Antibody substitutions against bacterial 6-carboxy-5,6,7,8-tetrahydropterin synthase

Target sequence: MYYVKKRLEISASHQLHLSYESKCENLHGHNWIITVYCRAKDLNRDGMVIDFSVIKNVIKEKFDHKNLNDILPFNPTAENMARWICEQIPRCYKVEVQESENNTACYEED

Starting antibody Fv: VH: QVQLVQSGAEVKKPGASVKVSCKAFGYTSIDLYMHWVRQAPGQGLEWVGWINVLRGRTNYAQKFQGRVTMTRDTSISTAYMELSRLRSDDTAVYYCARVIPGEGLTIIWGQGTMVTVSS VL: DIQMTQSPSSVSASVGDRVTIACRASESIGTVLNWYQQRPGKAPQLLIYAASKLQSGVPSRFSGSGSGTDFTLTINSLQPEDFATYYCQQINFDSWTFGGGTKLEIK

Structure prediction before any mutation:
Amino acid sequence: MYYVKKRLEISASHQLHLSYESKCENLHGHNWIITVYCRAKDLNRDGMVIDFSVIKNVIKEKFDHKNLNDILPFNPTAENMARWICEQIPRCYKVEVQESENNTACYEED
Amino acid sequence: QVQLVQSGAEVKKPGASVKVSCKAFGYTSIDLYMHWVRQAPGQGLEWVGWINVLRGRTNYAQKFQGRVTMTRDTSISTAYMELSRLRSDDTAVYYCARVIPGEGLTIIWGQGTMVTVSS
Amino acid sequence: DIQMTQSPSSVSASVGDRVTIACRASESIGTVLNWYQQRPGKAPQLLIYAASKLQSGVPSRFSGSGSGTDFTLTINSLQPEDFATYYCQQINFDSWTFGGGTKLEIK
């Protein structure tokens, strides 16, 4: 089994809507650190699990310098972003989304 | 521009199955969820389920569990919805739909496939 | 499952009138709610997303408001092309849920 990972940083804003009052309900920006984990038993014709530029393009083109509420059809929590990103990238099995220095959400498929 | 083109109208008898296709053209997004929604004549919109066309994972509305199967063929950019053990109240227009995330959120709908179930 | 209750089921109105359509979620959905217009024989068309944001190309006489469980679509100064059926929709990863629809008819 071959494994690769790619770590990216993006700048994006979001506003959360919660069942309780919170300052997360105000629009605010973050530097988000996104780590994507991919695997394959067999390499592609160019000897890769996946071209790292595919991962970069998915994440940078959609999210960097964006208001996530304008582009995503769900409440843009770190958990929801991790799942959505993982399901958009070929051969991806795990995504970590770091919203702040101490707060990281992870989605991993079986 | 993204377009979703569905297979043609079908007439079926009760107890049969129907398989509707939805082919994507002009695909430029990697958002891979294909949703299916139906609408009986004179009735509202009813969500049937989704398939992730990359991974083949599915999620079906409870009402359709055990009767619906969604599949895809990535080589021809086509998703399928098969509904089995048809009954007269399955008569409806079946739509495929896809969310395109981005500025000015977009949801692209197929033209609809009329499925008529009659004796 | 989240239930979406839409009211009224039908409205009769005249060109130039102001119409308000309500949608209620069985639990809080924040602002993750869409509004659609559907003309007879056509697929639904998105009008409003995120409860209040106008989709590109939609006339400014349409507006949406609300958050949590109670949402409203308002049409100011009805035009002949606005006579259609309107649906609210909750959207998330796992499922879509539609309101029952509101048919807007010419009085």
């Amino acid at each position: 089994m071959y494994y690769v990972k790619k770590r990216l940083e993006i700048s994006a804003s979001h506003q959360l809507h919660l069942s309780y009052e919170s300052k997360c309900e105000n629009l605010h920006g973050h530097n988000w650190i996104i780590t994507v984990y991919c695997r394959a038993k067999d390499l592609n014709r160019d000897g890769m699990v996946i071209d790292f530029s595919v991962i970069k393009n998915v994440i940078k083109e959609k999210f960097d310098h964006k208001n996530l509420n304008d582009i995503l059809p769900f409440n843009p929590t770190a958990e929801n972003m991790a799942r959505w990103i993982c399901e958009q990238i070929p051969r991806c099995y795990k995504v970590e989304v770091q919203e702040s220095e101490n707060n990281t959400a992870c989605y991993e498929e079986d | 521009q993204v377009q979703l083109v569905q297979s043609g109208a079908e007439v079926k008898k009760p107890g049969a199955s129907v398989k509707v296709s939805c082919k994507a053209f002009g695909y430029t997004s990697i958002d891979l969820y294909m949703h299916w929604v139906r609408q009986a004549p004179g009735q509202g919109l009813e969500w049937v389920g989704w398939i992730n066309v990359l991974r083949g994972r599915t999620n079906y509305a409870q009402k359709f569990q055990g009767r619906v199967t969604m599949t895809r063929d990535t080589s021809i950019s086509t998703a399928y919805m098969e509904l089995s053990r048809l009954r007269s109240d399955d008569t409806a227009v079946y739509y495929c739909a896809r969310v395109i995330p981005g500025e000015g959120l977009t949801i692209i709908w197929g033209q609809g496939t009329m499925v008529t179930v009659s004796s | 499952d989240i239930q979406m209750t839409q009211s009224p089921s039908s409205v009769s109105a005249s060109v130039g009138d102001r119409v308000t359509i309500a949608c209620r979620a069985s639990e809080s959905i924040g602002t993750v709610l869409n509004w659609y217009q559907q003309r007879p024989g056509k697929a639904p068309q998105l009008l409003i997303y995120a409860a209040s944001k106008l989709q590109s190309g939609v006339p400014s006489r349409f507006s949406g408001s609300g958050s949590g469980t109670d949402f409203t679509l308002t049409i100011n100064s009805l035009q002949p092309e606005d006579f259609a059926t309107y649906y609210c929709q909750q959207i998330n990863f796992d499922s879509w849920t539609f309101g029952g629809g509101t048919k807007l008819e010419i009085k």

The site on this synthase includes a nonpolar patch formed by Ile71, Leu72, Pro73, Phe74 and Trp84. Around it lie charged residues: Lys62, Asp70, Arg83 and Glu87 in helices, and Glu109 in a loop. Antibody residues carry H: for the heavy chain or L: for the light chain, target residues have no prefix, and each chain is numbered sequentially.

All structures and binding outcomes here are computed estimates, with nothing measured. Each round alters the best design so far, called the incumbent, and is judged against it.

Round 1. Q: What does L:Ile91Val, in CDR-L3, do to the starting design?

A: Predicted binding is about the same, so the start remains the incumbent. L:Ile91 rests against Pro73. Valine is similarly branched and one carbon smaller, so it may serve equally well, but the variant's pose is too uncertain to tell.

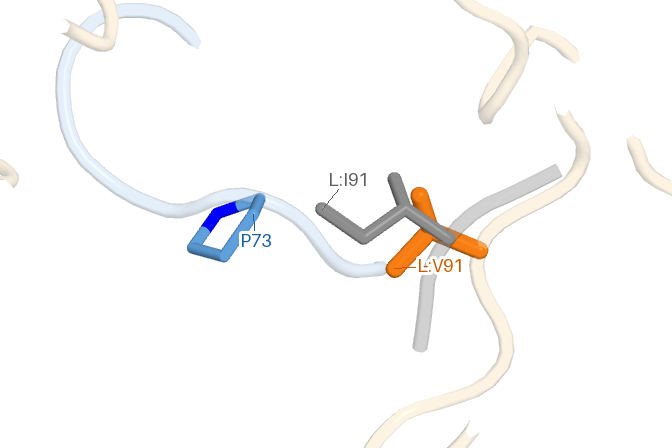
L:Ile91Val beside Pro73, with the old side chain gray, the new one orange and the target blue. Only one of the repeated predictions is pictured each time, with dashes for its possible hydrogen bonds; a bond that most other predictions lack is treated as absent in the text.

Round 2. Q: How does H:Asp31Thr in CDR-H1 fare together with L:Gly30Lys in CDR-L1?

A: The pair gives a predicted loss and is dropped. In the incumbent, H:Asp31 lies against Trp84 and L:Gly30 grazes His17. The variant cannot be placed reliably on the target, so neither substitution can be singled out.

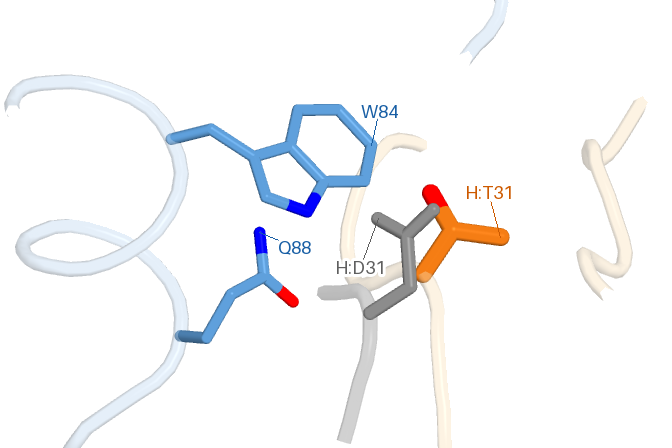
H:Asp31Thr with Trp84 and Gln88.

Round 3. Q: What follows from H:Gly102Trp in CDR-H3 plus L:Asp94Lys in CDR-L3?

A: Modelled binding hardly moves, and the incumbent stays. H:Gly102 only brushes Asp70 and Ile71, whereas tryptophan presses against Lys62, Phe63 and Ile71, and the nearby H:Pro101 and H:Leu105 also gain packing. However, L:Asp94Lys replaces a salt bridge to Arg83 with a close approach of positive charges. Better packing and worse electrostatics may be cancelling.

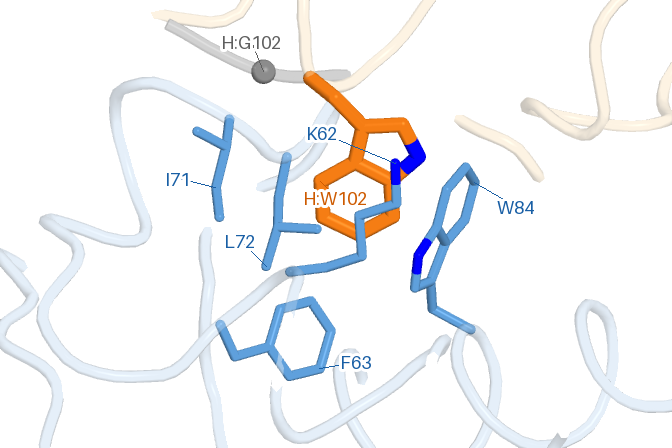
H:Gly102Trp among Lys62, Phe63, Ile71, Leu72 and Trp84.

Round 4. Q: What happens when H:Val99Lys in CDR-H3 accompanies L:Ile91Val?

A: The variant is predicted to bind more weakly and is set aside. Both original residues sit against Pro73. Since L:Ile91Val alone is neutral, the lysine is the likelier cause, perhaps because burying a charge against a nonpolar ring is costly. There is no dependable pose to confirm this.

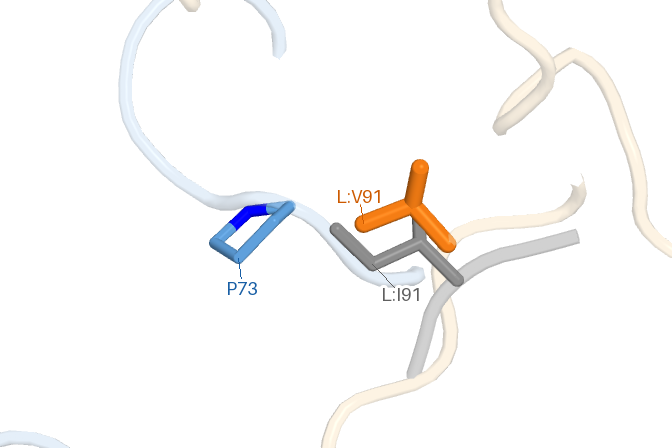
L:Ile91Val next to Pro73.

Round 5. Q: How do H:Asp31Thr and H:Tyr33Gln, both in CDR-H1, compare with the incumbent?

A: They come out about level in predicted binding and are not kept. H:Asp31 leans on Trp84, while its replacement just reaches Gln88. H:Tyr33 lies along Glu87 and hydrogen bonds to it, while glutamine scarcely meets it. The lost contacts appear dispensable here. The result also casts suspicion on L:Gly30Lys in round 2, without isolating it.

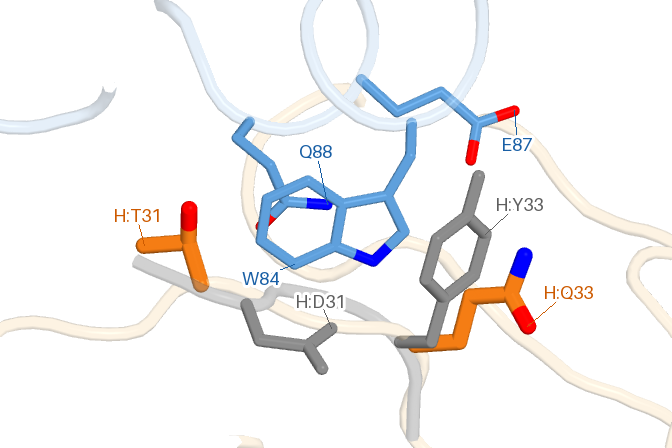
H:Tyr33Gln and H:Asp31Thr with Trp84, Glu87 and Gln88.

Round 6. Q: In the same loop, what is the effect of H:Ile30Gln with H:Asp31Leu?

A: By the model, this variant is less likely to bind, so the incumbent stands. H:Ile30 nestles against Val58 and Lys62, and H:Asp31 against Trp84. A polar glutamine may be a poor match for valine and the hydrocarbon stem of lysine, but the new pose is unreliable and either substitution could be responsible.

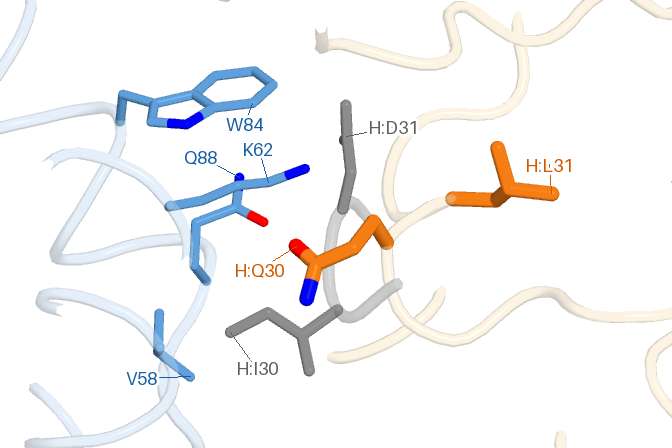
H:Ile30Gln and H:Asp31Leu with Val58, Lys62, Trp84 and Gln88.

Round 7. Q: What comes of H:Arg55Lys in CDR-H2 with H:Pro101Ile in CDR-H3?

A: A predicted gain makes this the new incumbent. H:Lys55 keeps arginine's salt bridge to Glu109 and its hydrogen bonds to the backbone of Cys86 and Cys92. It loses the bond to Ile89 but adds packing against Glu87 and Glu109. Where H:Pro101 only skims the target, isoleucine settles onto Ile71 and Trp84, and H:Leu32 now lies against Gln88 too. Fuller coverage of the nonpolar patch plausibly helps, though the substitutions' contributions cannot be separated.

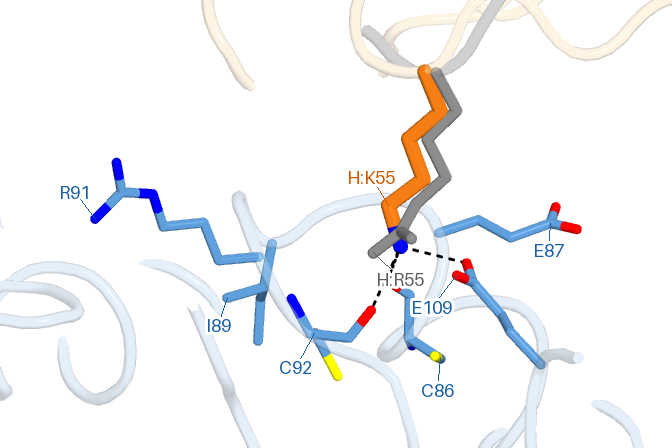
H:Arg55Lys with Cys86, Glu87, Ile89, Arg91, Cys92 and Glu109.

Round 8. Q: How does the design respond to H:Asn52Pro in CDR-H2 and L:Phe93Gly in CDR-L3?

A: The predicted loss is large, and both are discarded. H:Asn52 hydrogen bonds to the backbone of Glu87, and L:Phe93 fits against Phe74, Asn80, Arg83 and Trp84. Proline cannot donate a hydrogen bond and glycine has no side chain to pack. Both interactions probably vanish, although the variant yields no trustworthy structure.

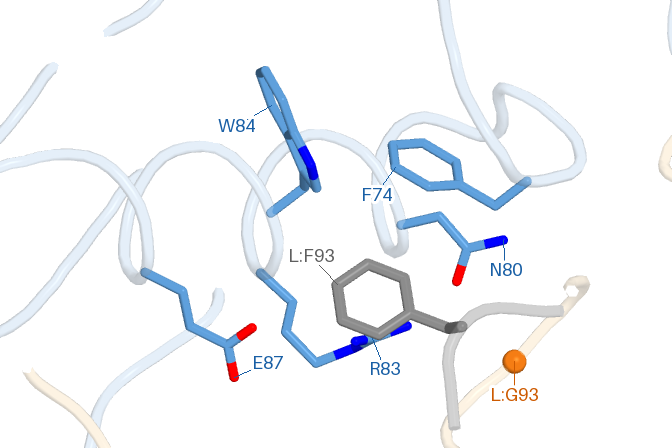
L:Phe93Gly with Phe74, Asn80, Arg83, Trp84 and Glu87.

Round 9. Q: What does H:Asn52Lys do on its own?

A: The variant is predicted to bind far more weakly and is rejected. Lysine might seem a natural partner for Glu87, but the asparagine bonds to that residue's backbone. The likely requirement is a short polar side chain at just that distance, an inference because the lysine's placement is uncertain.

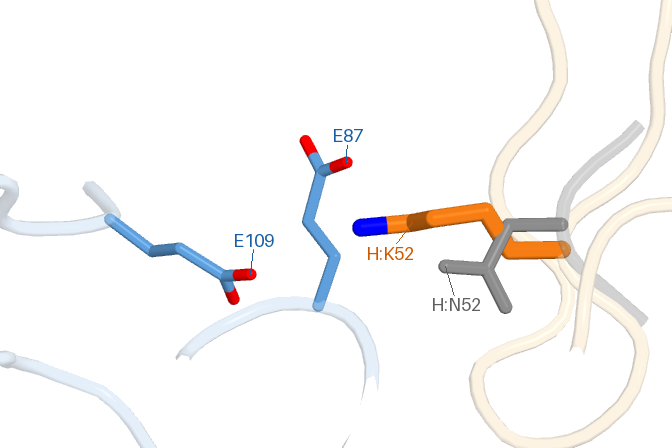
H:Asn52Lys with Glu87 and Glu109.

Round 10. Q: What is the result of L:Phe93Leu, in CDR-L3?

A: This design is predicted to bind more tightly and becomes the incumbent. Leucine retains the ring's partners, Phe74, Asn80, Arg83 and Trp84, while H:Leu54 gains contact with Ile89. An aromatic ring is evidently unnecessary. The smaller hydrophobic group may seat more comfortably, though the unchanged local contacts do not explain the gain.

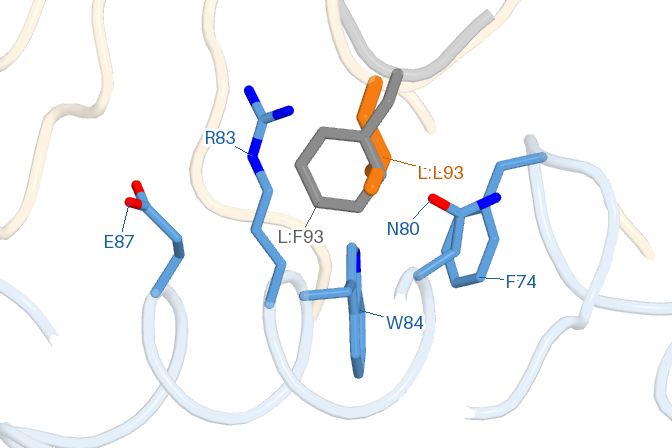
L:Phe93Leu with Phe74, Asn80, Arg83, Trp84 and Glu87.

Round 11. Q: How does L:Ala50Pro, in CDR-L2, fare?

A: It makes binding more likely, by the model, and is carried forward. Alanine makes only glancing contact with Asn69, whereas proline rests on Asp70. Elsewhere, H:Leu105 gains a backbone-to-backbone hydrogen bond with Asp70 and packing against Leu72, and H:Arg57 forms a salt bridge with Glu109 while easing away from the like-charged Arg83. Proline's ring may both add surface and steady the loop.

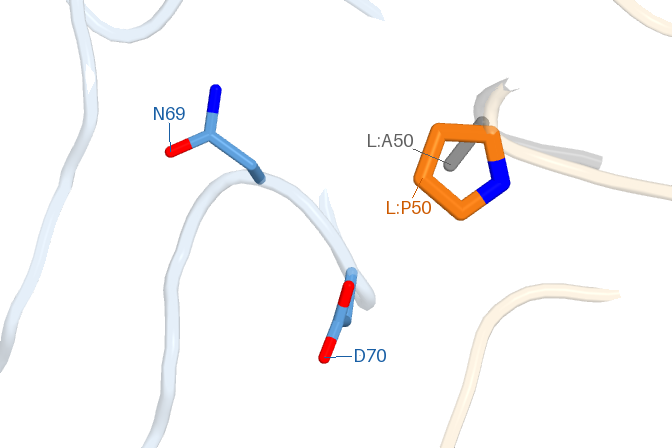
L:Ala50Pro beside Asn69 and Asp70.

Round 12. Q: What changes with L:Asp94Glu, in CDR-L3?

A: Predicted binding is essentially unchanged, so aspartate stays. Either acid forms a salt bridge with Arg83, suggesting that the pairing tolerates a little extra length.

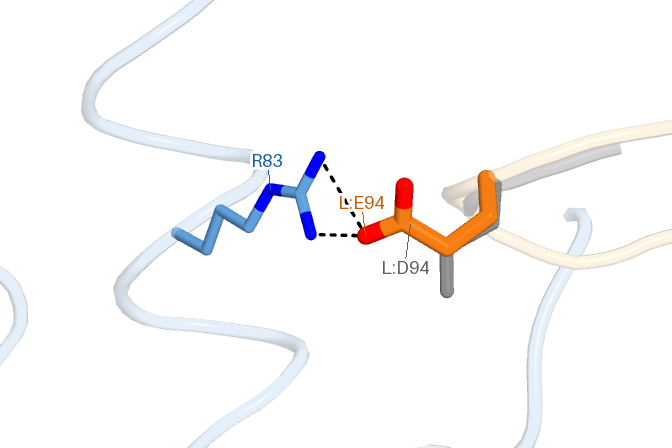
L:Asp94Glu beside Arg83.

Round 13. Q: What do H:Leu32Lys and H:Tyr33Arg do together in CDR-H1?

A: They bring a predicted gain, and both join the incumbent. H:Lys32 preserves leucine's packing against Gln88 and the hydrogen bond from its own backbone to that residue. H:Arg33 gives up tyrosine's hold on Glu87 and merely grazes Pro73 and Trp84. Meanwhile, H:Ile30 gains contact with Gln88 and H:Leu105 loses its bond to Asp70. These contacts do not readily explain the gain, though longer-range attraction to Glu87 is a possibility.

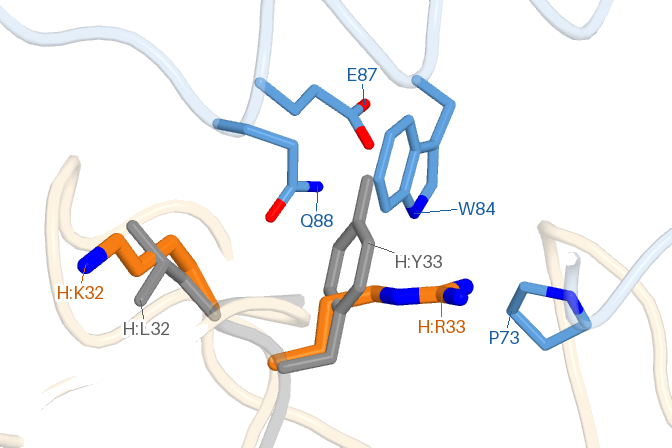
H:Leu32Lys and H:Tyr33Arg with Pro73, Trp84, Glu87 and Gln88.

Round 14. Q: What is the effect of L:Ile29Val, in CDR-L1?

A: The model finds little difference, and the incumbent is retained. Neither side chain makes lasting contact with the target, which probably explains why this small trim is neutral.

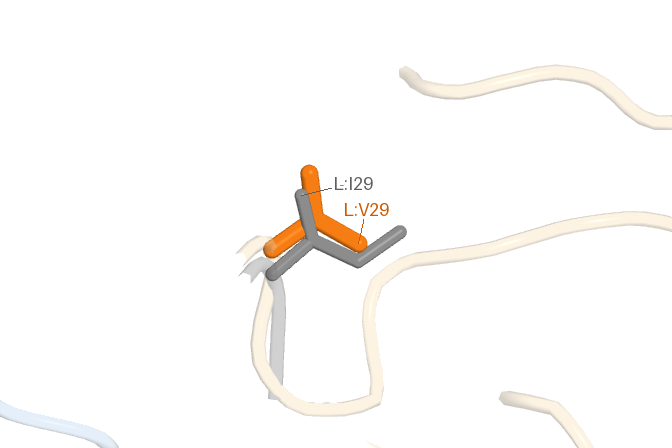
L:Ile29Val, with no target residue near enough to draw.

Round 15. Q: What follows from H:Lys32Gln in CDR-H1 with the framework substitution L:Tyr49Thr?

A: Predicted binding is roughly equal, and neither is adopted. Glutamine keeps the backbone hydrogen bond and packing with Gln88, as leucine and lysine do. L:Thr49 loses tyrosine's hydrogen bond to the backbone of Leu72, while L:Val32 gains contact with Pro73. Unless these effects offset each other, neither the charge of H:Lys32 nor the tyrosine's bond seems essential.

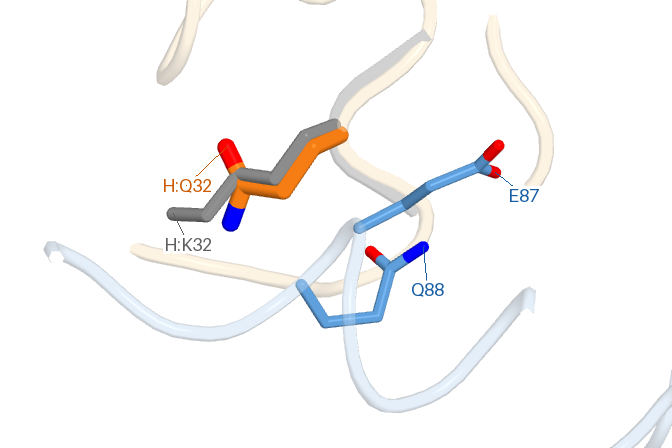
H:Lys32Gln with Glu87 and Gln88.

The best design overall is the incumbent from round 13, carrying H:Leu32Lys, H:Tyr33Arg, H:Arg55Lys, H:Pro101Ile, L:Ala50Pro and L:Phe93Leu. It is predicted to bind far more tightly than the start, and its interface is modelled with confidence.

Final sequence: VH: QVQLVQSGAEVKKPGASVKVSCKAFGYTSIDKRMHWVRQAPGQGLEWVGWINVLKGRTNYAQKFQGRVTMTRDTSISTAYMELSRLRSDDTAVYYCARVIIGEGLTIIWGQGTMVTVSS VL: DIQMTQSPSSVSASVGDRVTIACRASESIGTVLNWYQQRPGKAPQLLIYPASKLQSGVPSRFSGSGSGTDFTLTINSLQPEDFATYYCQQINLDSWTFGGGTKLEIK

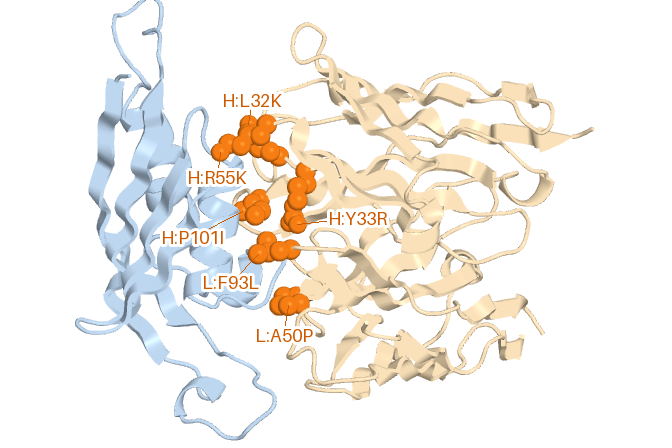
The whole final complex, with the target pale blue, the antibody pale orange and the side chains that differ from the start as orange spheres.

For this target, the predictions favor aliphatic side chains over the nonpolar patch: H:Val99 and L:Ile91 on Pro73, H:Ile101 on Ile71 and Trp84, H:Leu105 along Ile71 to Pro73, and L:Leu93 against Phe74 and Trp84. H:Ile30 extends the packing to Val58 and Lys62, and L:Pro50 to Asp70. They also favor the short, polar H:Asn52 at the backbone of Glu87. Complementary charges complete the modelled interface: H:Lys55 with Glu109, H:Arg57 with Glu87, L:Lys53 with Asp70, and either acid at L:94 with Arg83. Positions H:32 and H:33 accept varied side chains, with lysine and arginine among the best pairings tried.

The clearest thing to avoid is a long, charged replacement for H:Asn52. On the less direct evidence of paired substitutions, the predictions also discourage proline at H:52, glycine at L:93, glutamine at H:30 with leucine at H:31, and lysine at H:99 or L:30.